Researcher: The target is ABC-three component system middle component 5, from Burkholderiales.

Target sequence: MLIYHPALDAYHCVFRVLALLSEYDEIEKDRLQILDFVLCFPSVASAFRLPPGAAKAKRAMSSSDSPYRSPMNPKGMFMSLTKTQDAAIACLEAAALLRRDQAVDVDVRRADKILPFELQERVDALKVLEAPFFKDMLPLLMSLPLRGPDGLKARSGLAEYRYDSP

Starting binder: MSKELKERAEKLLEKGENGIPYTEEDVKELIEIFEENREDLKDSISKFFADAAIDALKSFLKKGLDEDTQEQIGVIIDQYLKVNDN

Backbone model:
Amino acid sequence: MLIYHPALDAYHCVFRVLALLSEYDEIEKDRLQILDFVLCFPSVASAFRLPPGAAKAKRAMSSSDSPYRSPMNPKGMFMSLTKTQDAAIACLEAAALLRRDQAVDVDVRRADKILPFELQERVDALKVLEAPFFKDMLPLLMSLPLRGPDGLKARSGLAEYRYDSP
Amino acid sequence: MSKELKERAEKLLEKGENGIPYTEEDVKELIEIFEENREDLKDSISKFFADAAIDALKSFLKKGLDEDTQEQIGVIIDQYLKVNDN
């Protein structure tokens, strides 16, 4: 039973998306959804088929666990999170803080608009709080191709039922 | 958020939860509700989210109210009400 998950808070998701785009100024939307899910639920990465050398990143992630970070139904929670993410992206796009590029994969890109100081403070605070993710896990997940038998989508097992036709 | 504005927004949230599509008139009503409530907000974070939600709703009117937009509207109302209740 879900009581309340901060992951489903669209305002929190706005800051998570901004934090991800502060590290990589362009991310495929399908990749962003998986990254955000791991950020919200670090324990799910233990089920990912990750390349050799990932053990340190996995250990770093698990040391920051909380009661809301181990979902009972990971695939169901992932699907619910996509609704929250879409609303957050729409709000950020309307605020001119990100834009979407039409390509084979729909890409999300940081816009040039300067973030107001108070919002930047919240982004910075989130990156400090979730430092094991941003420092260790994020670069690892970004190093993988998105698609293919050894791509992030296949390794995660989260998005295999959602098809984005080329 | 005033009791009157909250009740109007909750009625619209319930409409979407019952599977009834939002009309352009519904979205215009939501924009009015959020704009009126925005005038009473005091902190910069709440003001940012109110402005972003209002701008998203305006963008939906311009793009058209397809199925994905319908779901996003419901999420925006629900989240706005939750933030203003706590």

Modeller: The structures and binding effects, however plausible, are computed rather than measured.

Researcher: True or false: mutating the binder's Ile45 to Leu would favor binding.

Modeller: True, as predicted. On binder helix 3, isoleucine touches the target's Phe15 and Glu118. Leucine trades Phe15 for Leu119 and Arg122, and neighboring Ser44 gains a hydrogen bond to Glu118. Branching farther from the backbone may suit this surface. This candidate becomes the current lead.

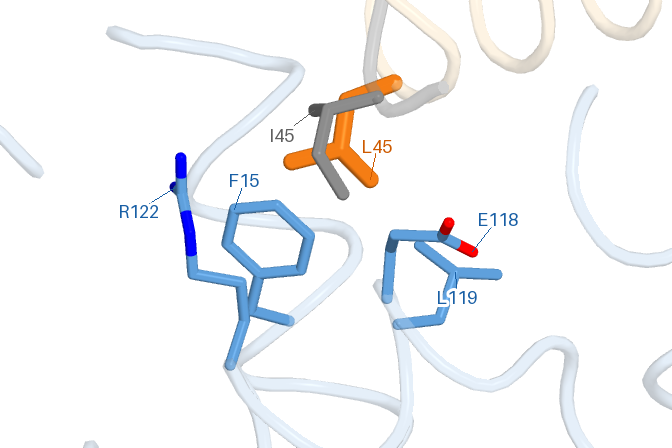
Ile45 to Leu, with the old side chain gray, the new one orange, and the target's Phe15, Glu118, Leu119 and Arg122 blue. In every panel, a dashed line is a polar contact in that particular model; the text goes by what most predictions agree on, which may be fewer bonds.

Researcher: Is the Gln72 to Asp candidate a poorer binder than the current lead?

Modeller: Yes, it is predicted to be far poorer. Gln72, on helix 4, rests against the target's Asp86, and with aspartate no reliable complex emerges. The two negative charges probably repel.

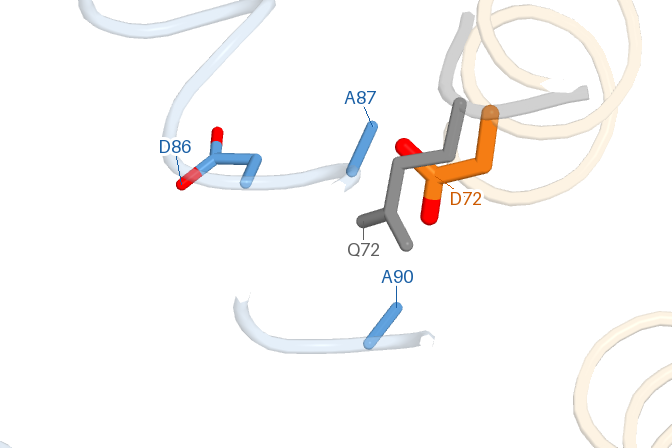
Gln72 to Asp, beside target Asp86, Ala87 and Ala90.

Researcher: Would Phe49 to Tyr hurt binding?

Modeller: Yes, it's predicted to hurt badly. This helix 3 ring lies against the target's Tyr11, Val14 and Phe15, while tyrosine leaves the binding mode uncertain. The snug, oily site may not accommodate a hydroxyl.

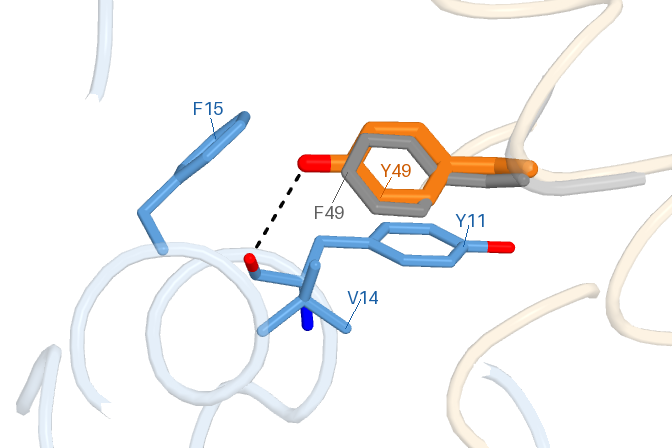
Phe49 to Tyr, with target Tyr11, Val14 and Phe15.

Researcher: Does Lys82 to Arg outperform the current lead?

Modeller: Yes, in the predictions it does. Lysine on helix 4 only grazes the target's Met1, whereas arginine settles against its Tyr4, plausibly because the flat, charged tip suits an aromatic ring. Leu45 also picks up target Phe15. The mutation is carried forward.

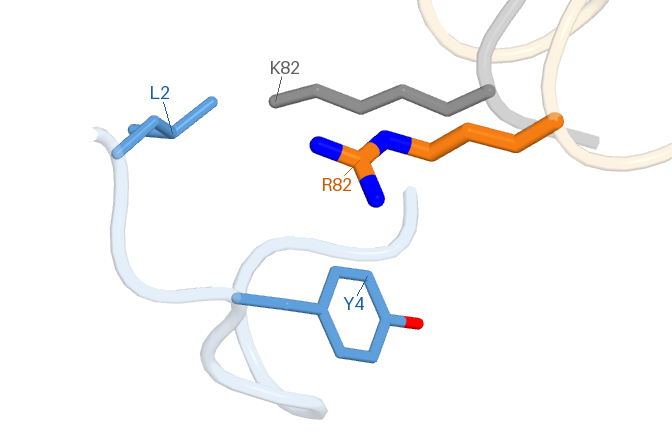
Lys82 to Arg, near target Leu2 and Tyr4.

Researcher: With Arg82 in place, is Gln72 to Asp an improvement or a regression?

Modeller: A large predicted regression. Glutamine's contact with target Asp86 again gives way to an uncertain complex, so Arg82 does not offset the likely repulsion.

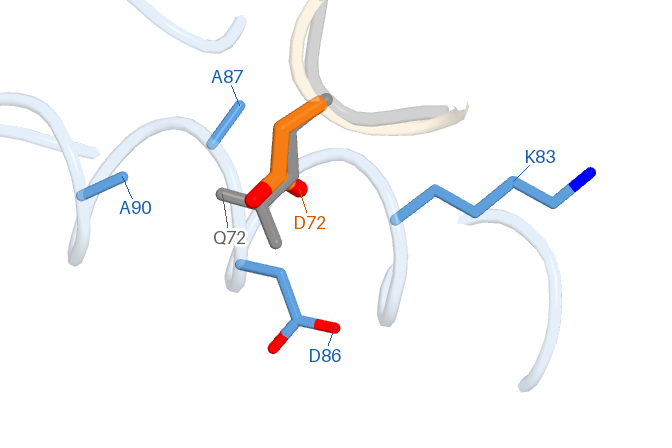
Gln72 to Asp, with target Lys83, Asp86, Ala87 and Ala90.

Researcher: True or false: Ile76 to Gly would favor binding.

Modeller: False; it is expected to disfavor binding strongly. Isoleucine covers the target's Cys91, and glycine yields no dependable binding arrangement. It removes a hydrophobic side chain and may also loosen helix 4.

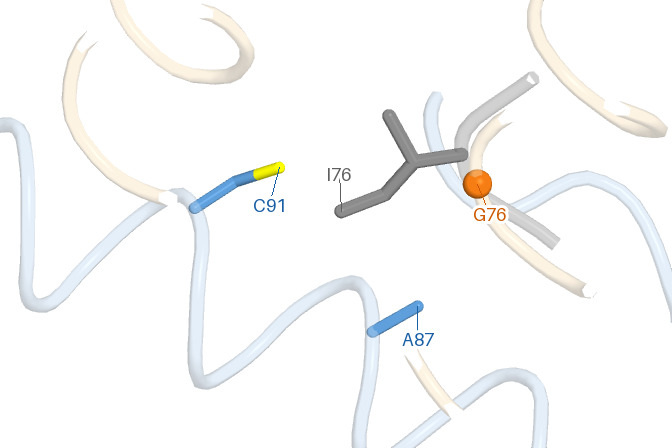
Ile76 to Gly, facing target Ala87 and Cys91.

Researcher: Is the Glu71 to Tyr candidate a poorer binder?

Modeller: Yes, much poorer by prediction. In the current lead, this helix 4 glutamate only brushes the target's Lys83. Tyrosine makes fuller contact there, but Leu45 loses target Phe15. The bulky ring may shift the binder, though the contacts don't fully explain so large a drop.

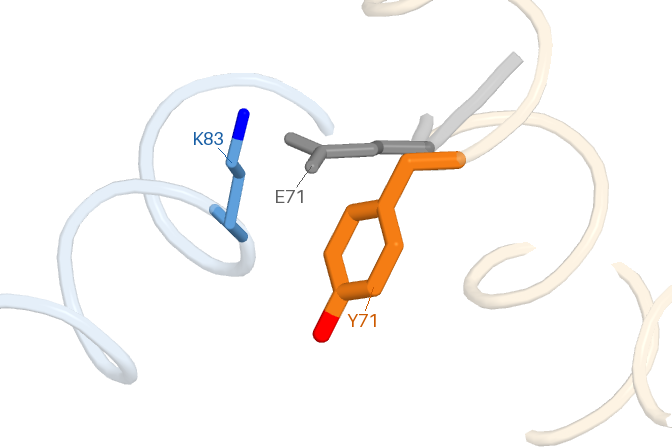
Glu71 to Tyr, beside target Lys83.

Researcher: Would Gln79 to Ser hurt binding?

Modeller: No, it is predicted to help greatly. Like glutamine, serine on helix 4 touches the target's Asp9 and Ala10 and hydrogen bonds to the Ala10 backbone. The differences lie elsewhere: Leu45 gains target Tyr11, Phe49 gains Ala10 and Gln72 gains Ala87, while Phe48 leaves Ala95 and Phe49 leaves Phe15. Making the same bond with a shorter side chain may let the binder seat better. This is now the current lead.

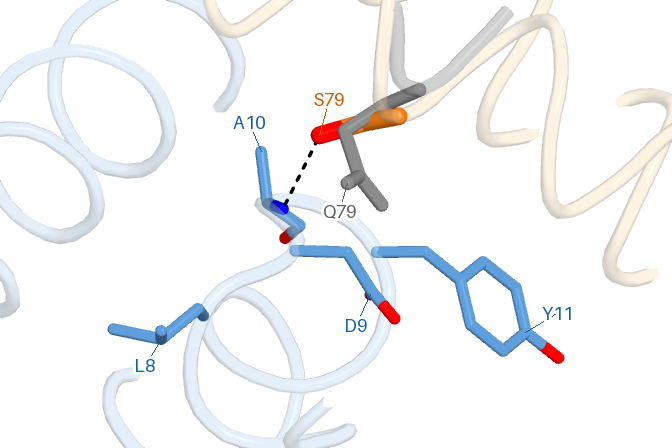
Gln79 to Ser, with target Leu8, Asp9, Ala10 and Tyr11.

Researcher: Does Phe49 to Asn outperform it?

Modeller: No, it underperforms badly in the predictions. Phenylalanine spans the target's Ala10 and Tyr11, but asparagine keeps only Tyr11, and Leu45 loses Tyr11, Glu118 and Leu119. New contacts, including a hydrogen bond from the Ile76 backbone to target Tyr11, don't compensate. A small polar group seems unable to fill the ring's place.

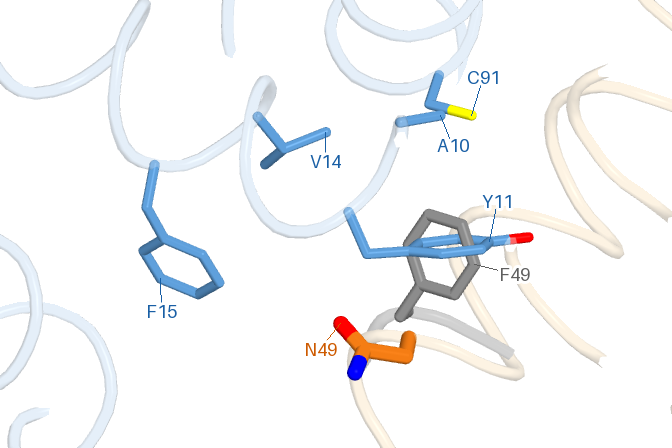
Phe49 to Asn, among target Ala10, Tyr11, Val14, Phe15 and Cys91.

Researcher: Is Phe60 to Asp an improvement or a regression?

Modeller: Neither; predicted binding is on par. The helix 3 phenylalanine touches the target's Ala90, while aspartate has no lasting contact. Gln72 moves from target Asp86 to Ala90, perhaps covering the loss. The current lead keeps Phe60.

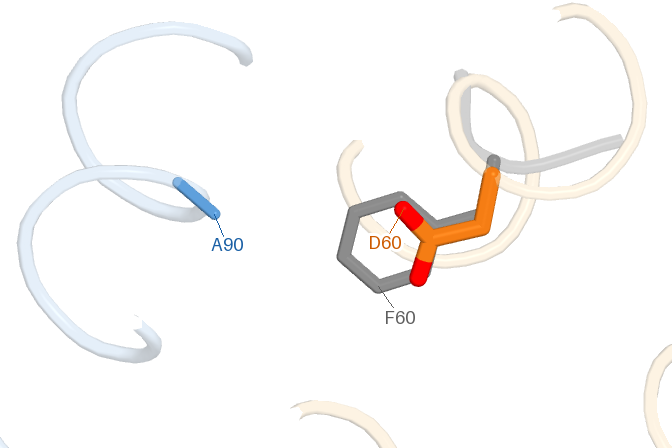
Phe60 to Asp, near target Ala90.

Researcher: True or false: Ala53 to Asn would favor binding.

Modeller: False; predicted binding falls sharply. Alanine on helix 3 just skims the target's Cys91. Asparagine hydrogen bonds to its Tyr11 and Phe48 regains Ala95, but Leu45 loses Tyr11, Phe49 loses Ala10 and Asp55 loses Ala94. The larger side chain probably wedges the surfaces apart.

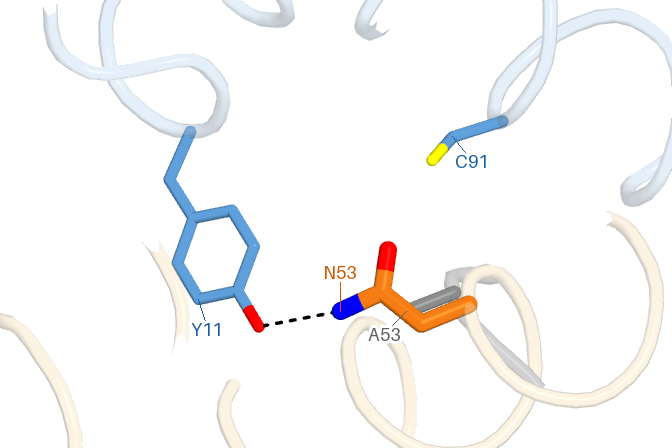
Ala53 to Asn, with target Tyr11 and Cys91.

Researcher: Is the Phe49 to Leu candidate a poorer binder?

Modeller: Yes, the predictions make it far poorer. Leucine holds the target's Tyr11 but not Ala10, and Leu45 loses Tyr11 and Glu118. Ser79 swaps its packing against target Asp9 for a hydrogen bond. Given the tyrosine and asparagine results, this site seems to need phenylalanine's shape as well as its oiliness.

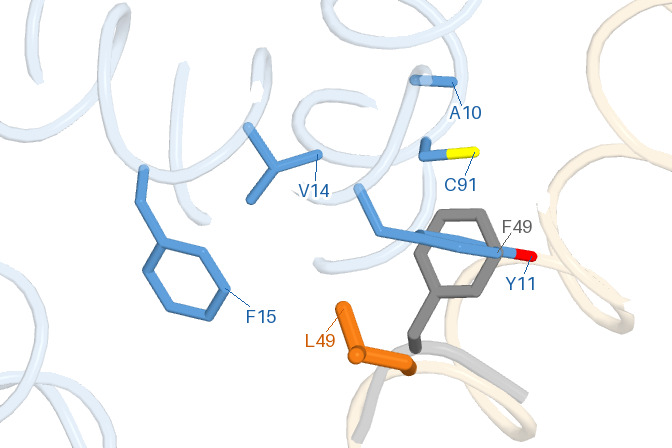
Phe49 to Leu, among target Ala10, Tyr11, Val14, Phe15 and Cys91.

Researcher: Would Glu17 to Gln hurt binding?

Modeller: No, no real effect is expected. Neither side chain on helix 1 steadily touches the target, so the charge probably matters little. Glu17 stays.

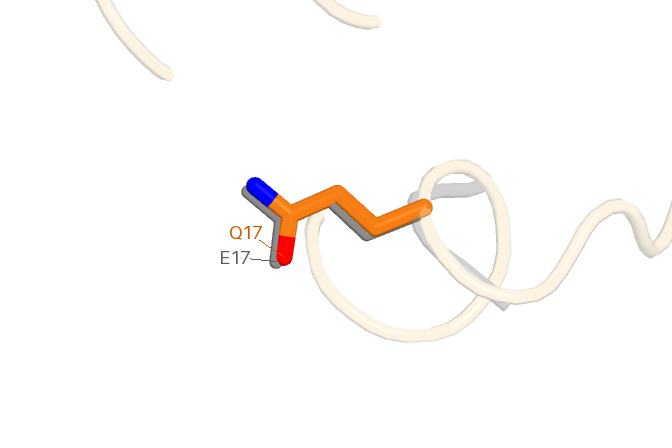
Glu17 to Gln, with no target residue close enough to draw.

Researcher: Does Asn18 to Ser outperform the current lead?

Modeller: No, they are predicted to perform alike. This helix 1 position is also clear of the target with either polar residue, and the mutation is not kept.

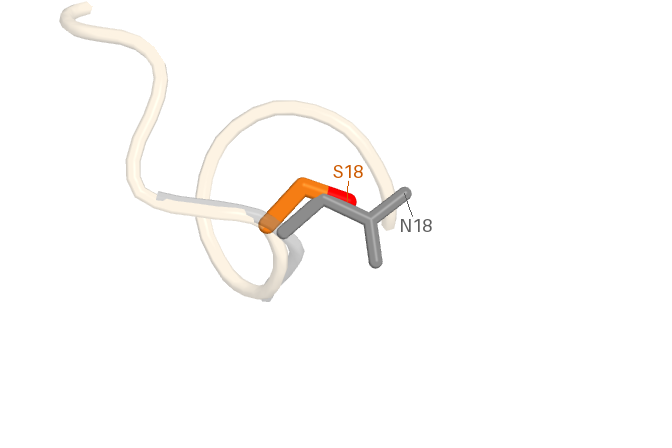
Asn18 to Ser, with no target residue near enough to show.

Researcher: Is Glu71 to Thr an improvement or a regression?

Modeller: Neither, by prediction. In the current lead, glutamate forms a salt bridge with the target's Lys83, and threonine keeps the contact without the charge. The bridge looks dispensable, which suggests tyrosine's trouble was bulk. Glu71 remains.

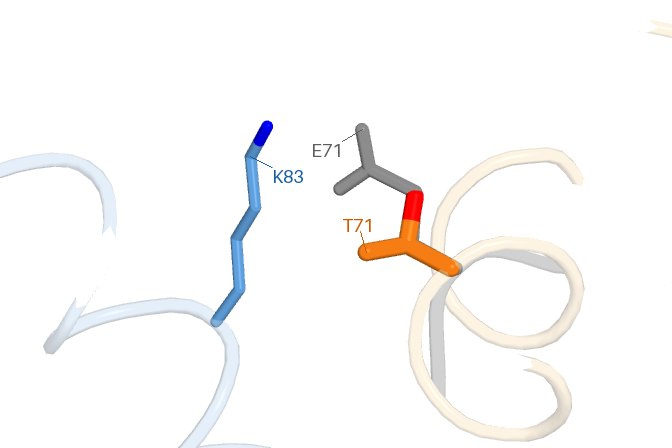
Glu71 to Thr, beside target Lys83.

Researcher: True or false: Asp55 to Lys would favor binding.

Modeller: False; modelled binding is essentially unaffected. Both side chains lean from helix 3 onto the target's uncharged Ala94, which may be why reversing the charge is tolerated. Asp55 stays.

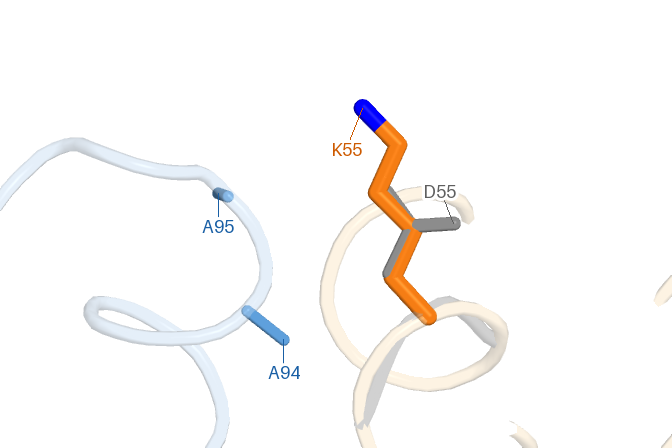
Asp55 to Lys, near target Ala94 and Ala95.

Researcher: Is the Asp85 to Gln candidate a poorer binder?

Modeller: No, it is predicted to be equivalent. At the end of helix 4, neither residue makes sustained contact with the target, and the current lead stands.

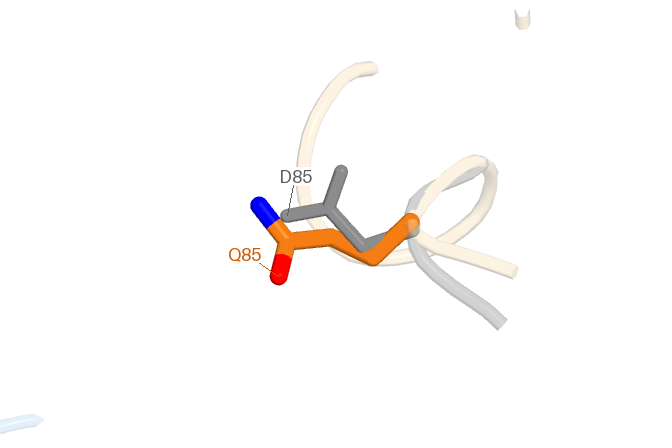
Asp85 to Gln, with no target residue close enough to draw.

Researcher: Which design is best overall?

Modeller: The one combining Ile45 to Leu, Lys82 to Arg and Gln79 to Ser. It has a confidently modelled interface and is predicted to bind far better than the starting design.

Final binder: MSKELKERAEKLLEKGENGIPYTEEDVKELIEIFEENREDLKDSLSKFFADAAIDALKSFLKKGLDEDTQEQIGVIIDSYLRVNDN

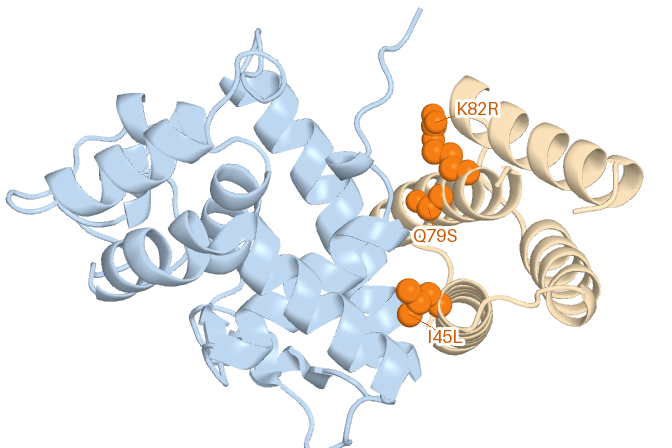
The final complex, with the target pale blue, the binder pale orange and the side chains that differ from the start as orange spheres.

Researcher: What does this target want from a binder?

Modeller: The predictions favor a closely fitted hydrophobic face on helices 3 and 4. That means leucine at binder position 45, reaching the target's Tyr11, Phe15, Glu118, Leu119 and Arg122, phenylalanine at 49 against its Ala10 and Tyr11, and a hydrophobic residue such as isoleucine at 76 over its Cys91. The binder's Phe48, Ala52, Ala56, Val75 and Val83 complete this face, though they are untested.

Around it, the predictions favor a small hydrogen-bonding serine at 79 for the target's Ala10 backbone, arginine at 82 against its Tyr4, a small alanine at 53 and neutral glutamine at 72. Binder positions 17, 18, 55, 60 and 85 tolerate the mutations tried, and 71 accepts threonine. The things to avoid are aspartate at 72 beside target Asp86, glycine at 76, a bulky ring at 71, asparagine at 53, and tyrosine, asparagine or leucine in place of Phe49.